Scientist: The target is a WGR domain-containing protein from Okeania, possibly just one domain of it: MEEKNEVMSIKKASLRYQDEKSDKVYEVEIVYHGWNKYQVNFSYGRTGRKLKSDTKTKTPVSLNEAETIFDELVNYKQKRGYNISDFQHIYYEYLLEISLPERQKIIN

The starting design is a nanobody: QLQLVESGGGLVQAGGSLRLSCTASGSADFMGWFRQGPGKEREFVAVISLNYGITYYVDSVKGRFTISRDNAKNTLYLQMNSLKSEDTAVYYCAAQRYSNIGKTYWGKGTRVTVSS

Backbone model:
């Protein structure tokens, strides 16, 4: 809720659980913090209400680890009856270092 | 081009404090400190995400070191308290721009020696 400054979000999923008693959301996001350091953050609460936020990564992790944690969270919530309501792959190629020669040498 | 100039290194006794400074010639989105001890590889110490002020520290310095920035002066700081002999290293200022995060700009380094 506090939208103070732009963060470098890489990937975000919004999920919703709805039945007779409940209407709630779960949001998970990968955020870049420099030098292959990423966080996997999540927010949750009732639809239309202020969400609570926390992190799965008290210490930042690599991109591969962040994507694994992200996928595990989404899969876990889907198994518990949440459905994906929105999915955003917020890639900026310059942010992911895809075109850099030194990184291509290492990645290949 | 982005130039980084560190200062504030020196000889200090264990338990003492130092404050390192790094002045940047232009803007950056991420700034941090790395260090290289004798016979060791360069290691991460601390980073600050300048857009939001989010900071992270290697575990060995948590609670003792504080990274900060003065945006008006384009200057990054590392306040180092409760120094230990294992903190002896050359400290490097580093910067990245989100438009090209495969490029790290490095300073020349400033030496910190912690004596018993």

How does it sit on the target?

Colleague: It has no reliable placement, so its contacts are unknown. Every structure and effect on binding here is computed rather than measured. Residues are numbered sequentially along each chain, without an antibody scheme.

Scientist: The first step puts tyrosine in place of Asp29, in the nanobody's CDR1 loop. What happens?

Colleague: It is predicted to bind worse than the start. With an aromatic ring replacing the acid, the nanobody still has no settled position, so no contact explains the loss.

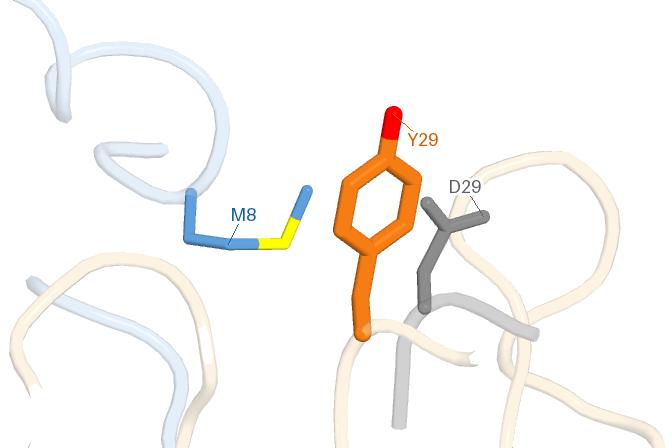
Tyrosine in place of Asp29 near target Met8, with the old side chain gray, the new one orange and target residues blue, as in all close-ups. Here and below, any dashes link polar atoms that lie close in one sampled model; a bond that most other predictions lack is treated as absent in the text.

Scientist: What about arginine in place of Gln96, in CDR3?

Colleague: Computed binding goes down. The side chain becomes longer and positively charged, but its partners are uncertain in both designs.

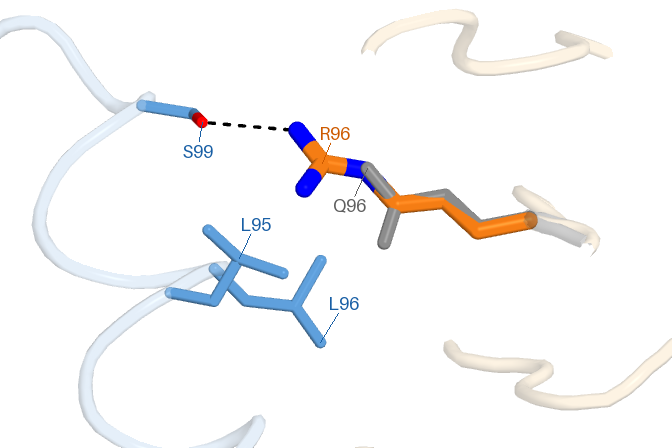
Arginine in place of Gln96 near target Leu95, Leu96 and Ser99, with the old binder laid onto the new pose.

Scientist: And valine in place of Phe30, in CDR1, together with tryptophan in place of Ile54, in CDR2?

Colleague: The pair is predicted to weaken binding. One site loses an aromatic side chain while the other gains one. The placement stays unresolved, and this step cannot separate their effects.

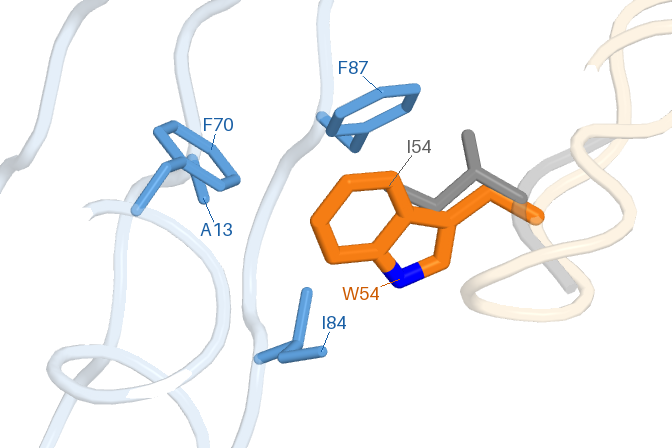
Tryptophan in place of Ile54 near target Ala13, Phe70, Ile84 and Phe87, with the old binder laid onto the new pose.

Scientist: How does phenylalanine in place of Thr104 fare, toward the end of CDR3?

Colleague: It is predicted to diminish binding. A small polar residue becomes bulky and hydrophobic, again with no dependable structure to interpret.

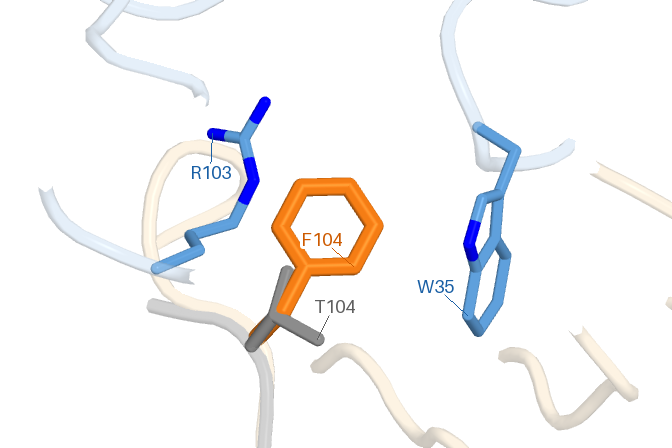
Phenylalanine in place of Thr104 near target Trp35 and Arg103, with the old binder laid onto the new pose.

Scientist: What comes of leucine in place of Gly32, just past CDR1, with aspartate in place of Tyr98, in CDR3?

Colleague: That design is predicted to bind worse, so the start remains the current lead. No clear binding mode emerges, and either substitution could be responsible.

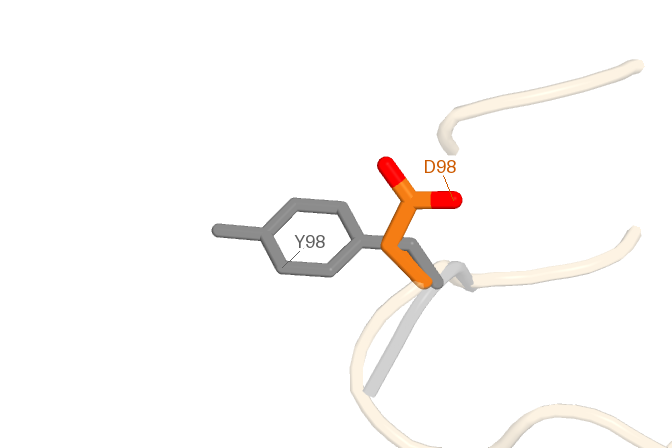
Aspartate in place of Tyr98, with the old binder laid onto the new pose and no target residue close enough to draw.

Scientist: And phenylalanine in place of Tyr98, with arginine in place of Ser99 beside it?

Colleague: Together they are predicted to boost binding, and both carry forward in the current lead. The nanobody now takes a definite position, with its Phe98 against target Met8, Ile10 and Tyr32, while its Arg99 has no consistent partner. A ring without a hydroxyl plausibly suits that hydrophobic patch, though this step alone cannot assign the credit.

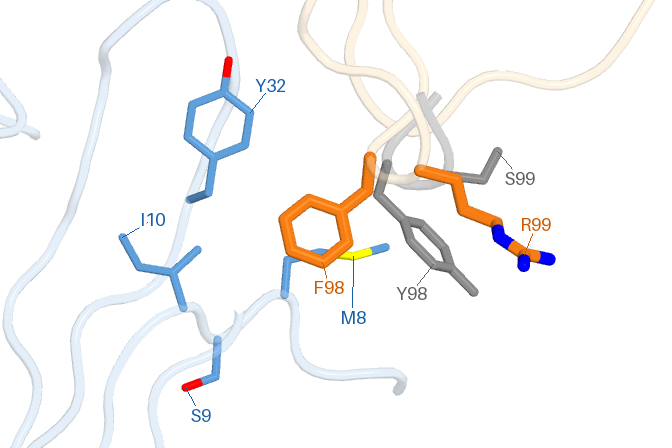
Phenylalanine in place of Tyr98 and arginine in place of Ser99, with target Met8, Ser9, Ile10 and Tyr32 and the old binder laid onto the new pose.

Scientist: What does valine in place of Ile101 do?

Colleague: This CDR3 isoleucine rests against target Tyr32 and Tyr92. With valine, computed binding goes down. The shorter side chain keeps target Tyr32 but trades Tyr92 for Leu95 and Ile98, and binder Gln96 loses its packing against target Tyr32. Isoleucine's extra carbon may help seat the loop.

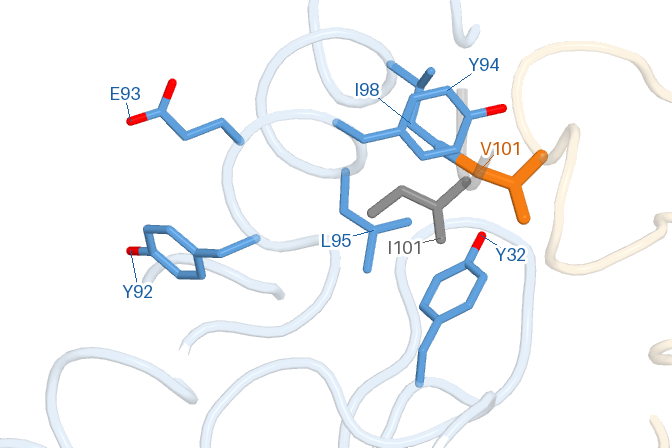
Valine in place of Ile101, with target Tyr32, Tyr92, Glu93, Tyr94, Leu95 and Ile98.

Scientist: And leucine in place of Ile101, facing those same target tyrosines?

Colleague: It is predicted to bind far worse, and the nanobody's position becomes uncertain. Leucine matches isoleucine in size but branches farther from the backbone. Taken with valine, this suggests that both length and shape matter here.

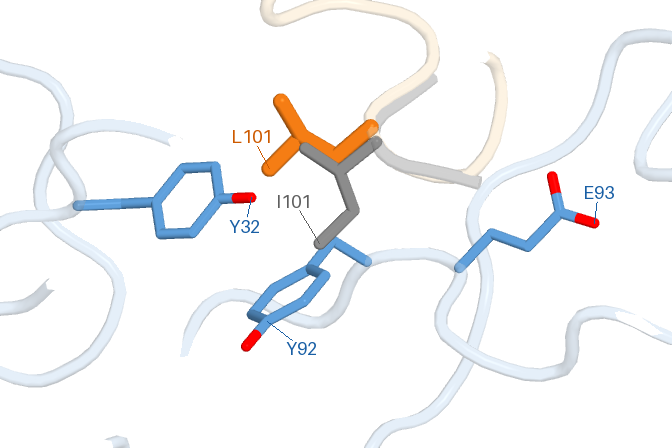
Leucine in place of Ile101, laid onto the earlier design's pose, with target Tyr32, Tyr92 and Glu93.

Scientist: What about threonine in place of Gly32?

Colleague: The glycine only grazes target Trp35. Threonine is predicted to weaken binding sharply, leaving no reliable placement. Having no side chain, glycine probably leaves room for the target's large indole ring, room that threonine would take up.

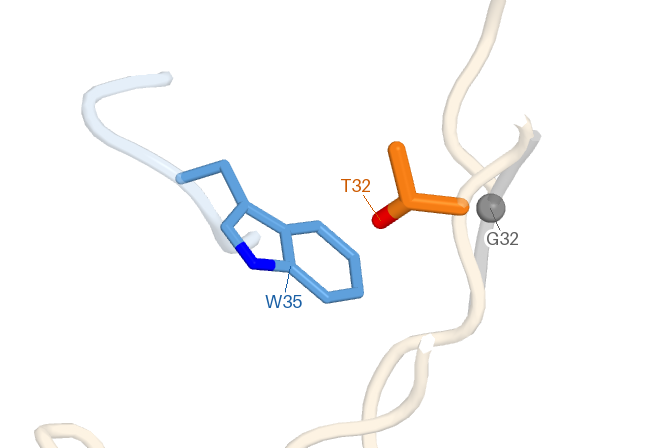
Threonine in place of Gly32, laid onto the earlier design's pose, with target Trp35.

Scientist: How does arginine in place of Tyr56 turn out?

Colleague: This tyrosine, at the end of CDR2, lies against target Lys37, Thr59 and Pro60. Computed binding goes down steeply, and the complex is no longer well defined. Arginine removes a flat packing surface and may bring a positive charge near the target's lysine, either of which could hurt.

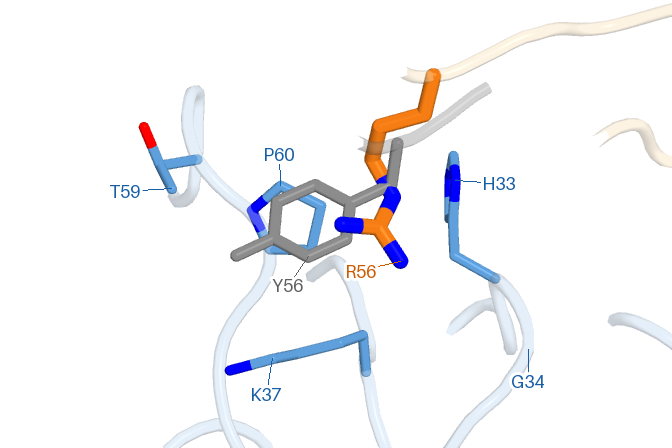
Arginine in place of Tyr56, with target His33, Gly34, Lys37, Thr59 and Pro60.

Scientist: And serine in place of Phe98, the ring touching target Met8, Ile10 and Tyr32?

Colleague: That is predicted to diminish binding. Of those partners, serine keeps only Met8. The nanobody shifts, its Ile101 picking up target Tyr94 and its Gln96 coming off target Tyr32. Serine seems too small and polar to cover the patch.

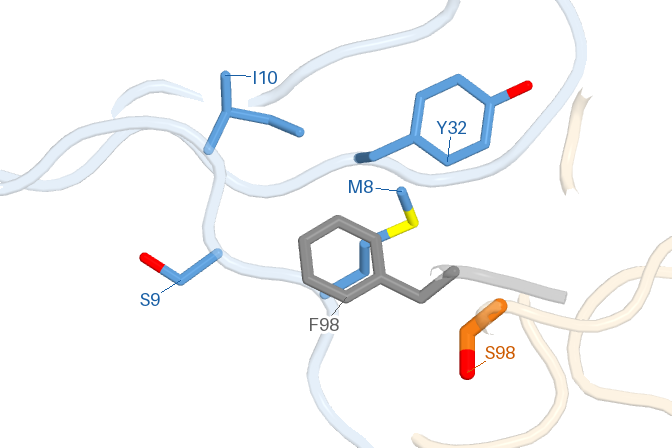
Serine in place of Phe98, with target Met8, Ser9, Ile10 and Tyr32.

Scientist: What happens with tryptophan in place of Ile54 by itself?

Colleague: The isoleucine touches target His33. Tryptophan is predicted to strengthen binding and joins the current lead. It keeps His33 and reaches target Gln39 and Pro60, while binder Tyr52 gains contact with target Asn5. The broad ring likely covers surface that isoleucine cannot. Its earlier loss comes alongside valine at position 30 and on a different parent, so a losing pair need not rule out each member.

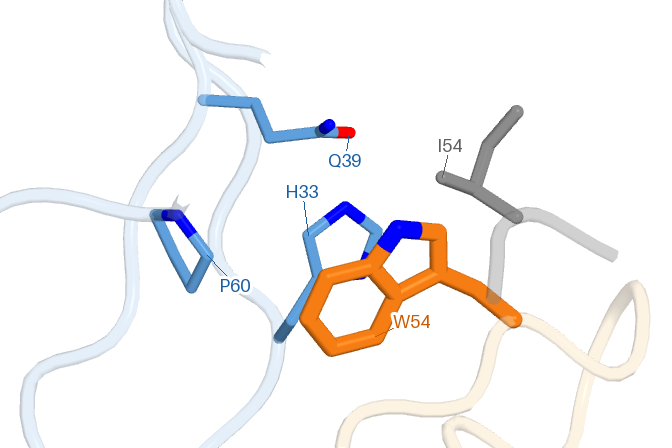
Tryptophan in place of Ile54, with target His33, Gln39 and Pro60.

Scientist: And tyrosine in place of Phe98, restoring the starting residue?

Colleague: In the current lead, the phenylalanine nestles among target Val7, Met8, Ile10 and Tyr32. The tyrosine version is predicted to bind far worse and has no settled position. Binder Arg99 is still present, so this isolates the hydroxyl. Burying that polar group in a snug, mostly hydrophobic site is probably costly.

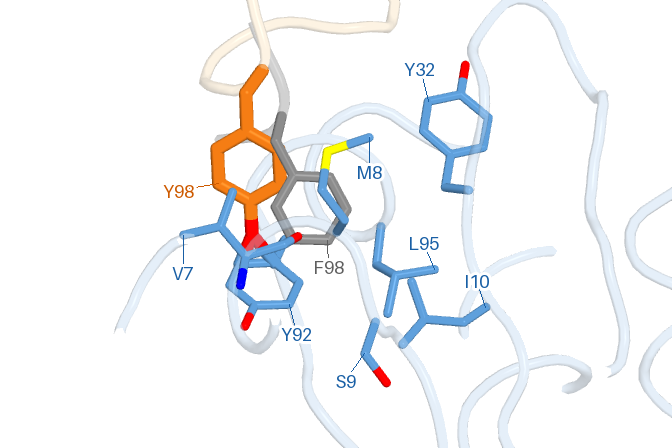
Tyrosine in place of Phe98, with target Val7, Met8, Ser9, Ile10, Tyr32, Tyr92 and Leu95.

Scientist: What does asparagine in place of Ser49 do, in CDR2?

Colleague: The serine just brushes target Met8 and His33. Computed binding goes up, and this design becomes the current lead. Asparagine hydrogen-bonds to the backbone of target Tyr32 and to His33, which it also packs against. The nanobody shifts, bringing its Asp29 onto target Met8, its Tyr52 onto target Val31 and its Phe98 onto target Leu95. The longer amide apparently reaches polar partners beyond serine's range.

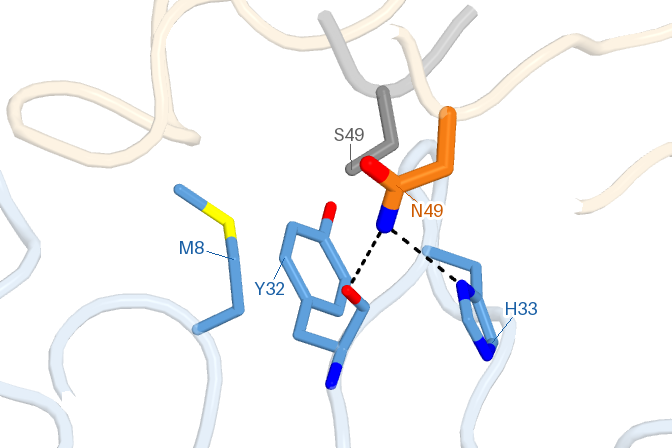
Asparagine in place of Ser49, with target Met8, Tyr32 and His33.

Scientist: How about arginine in place of Tyr52, in the same loop?

Colleague: The tyrosine hydrogen-bonds to the backbone of target Asn5 and lies against Asn5, Met8 and Val31. Computed binding is about the same, so the current lead keeps tyrosine. Arginine retains the backbone bond and the Val31 contact, and forms a salt bridge with target Glu29. That bridge may offset the lost packing.

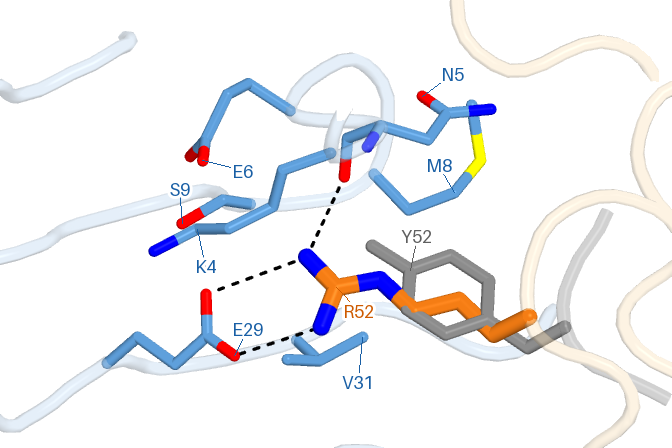
Arginine in place of Tyr52, with target Lys4, Asn5, Glu6, Met8, Ser9, Glu29 and Val31.

Scientist: And methionine in place of Phe30?

Colleague: The phenylalanine spans target Met8, Tyr32, His33, Gly34 and Trp35, at the center of the site. Methionine is predicted to diminish binding greatly, with no trustworthy placement left. Although hydrophobic, its flexible chain probably cannot stand in for a rigid, flat ring.

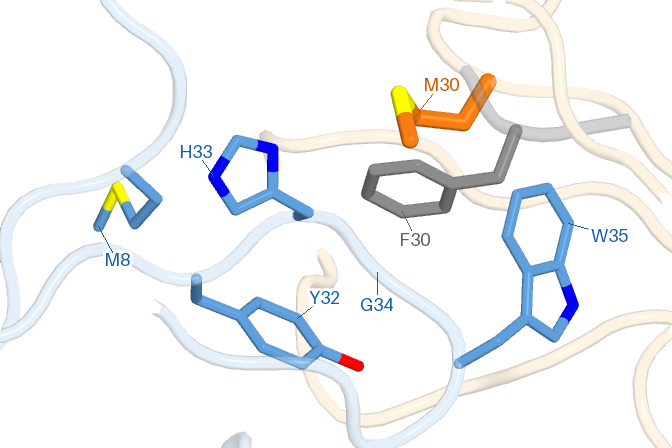
Methionine in place of Phe30, with target Met8, Tyr32, His33, Gly34 and Trp35.

Scientist: What does tyrosine in place of Asp29 do in the current lead?

Colleague: The aspartate now touches target Met8. Tyrosine is predicted to weaken binding by a large margin. It keeps Met8 and hydrogen-bonds to the backbone of target Glu6, while binder Tyr52 gains target Glu6 and Val7. But the nanobody shifts, and its Asn49 loses its hydrogen bonds to target Tyr32 and His33, along with the His33 packing. The new peripheral contacts seem to cost more valuable central ones.

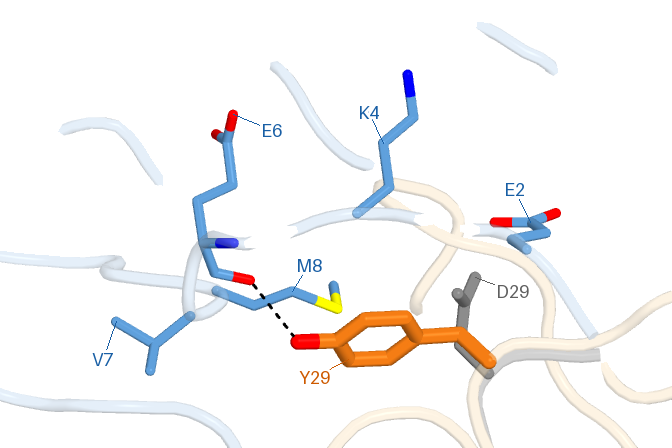
Tyrosine in place of Asp29, with target Glu2, Lys4, Glu6, Val7 and Met8.

Scientist: And serine in place of Trp54, with lysine in place of Asn100, in CDR3?

Colleague: The tryptophan covers target His33, Gln39 and Pro60 and hydrogen-bonds to Gln39, while the asparagine touches target Glu97. Computed binding goes down sharply. Serine hydrogen-bonds to target His33, but the ring's contacts vanish and binder Asn49 loses its own bond to that histidine. Lysine touches target Glu97 without a salt bridge, and binder Ile101 gains target Leu96. Losing the ring is a plausible cause, but neither substitution is tested alone.

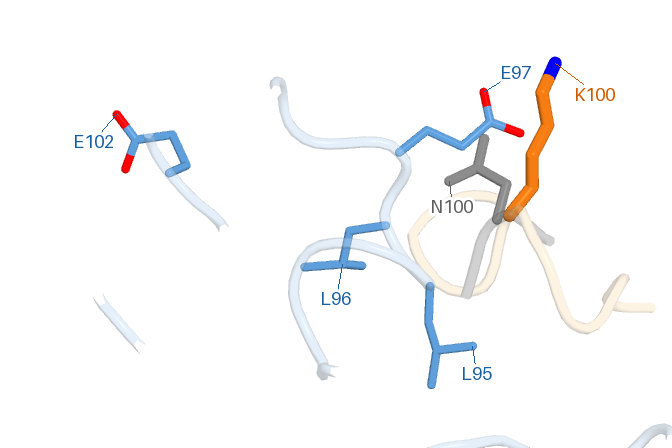
Lysine in place of Asn100, with target Leu95, Leu96, Glu97 and Glu102.

Scientist: Which design is best overall?

Colleague: The one with asparagine in place of Ser49, tryptophan in place of Ile54, phenylalanine in place of Tyr98 and arginine in place of Ser99. It is predicted to bind far better than the start, with moderate confidence in the modelled interface.

Its sequence is: QLQLVESGGGLVQAGGSLRLSCTASGSADFMGWFRQGPGKEREFVAVINLNYGWTYYVDSVKGRFTISRDNAKNTLYLQMNSLKSEDTAVYYCAAQRFRNIGKTYWGKGTRVTVSS

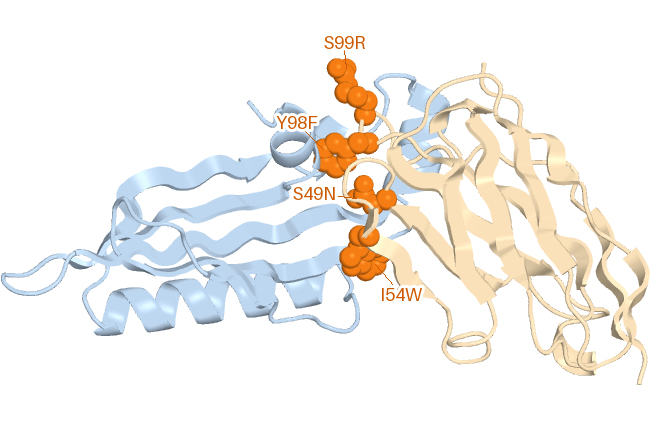
The whole final complex, with the target pale blue, the binder pale orange and the side chains that differ from the start as orange spheres.

Scientist: So what does this target want from a binder?

Colleague: The predictions favor close packing around the target's stretch from Tyr32 to Trp35 and the neighboring hydrophobic patch at Met8. On the binder, that means phenylalanine at 30 and 98, isoleucine at 101, and broad aromatic side chains, Trp54 and Tyr56, toward target Pro60. Binder Asn49 supplies central hydrogen bonds. Binder Gly32 appears to leave room for target Trp35, which the nanobody surrounds with Phe30, Phe34, Val47, Ala94, Gln96 and Thr104. Binder position 52 accepts tyrosine or arginine, and Arg99 has no demonstrated contribution of its own.

The predictions disfavor removing the binder's rings at 30, 56 or 98, adding a hydroxyl to the ring at 98, crowding position 32, or changing even the branching at 101. They also argue against gaining contacts at the rim, as tyrosine at 29 does, at the expense of hydrogen bonds in the center.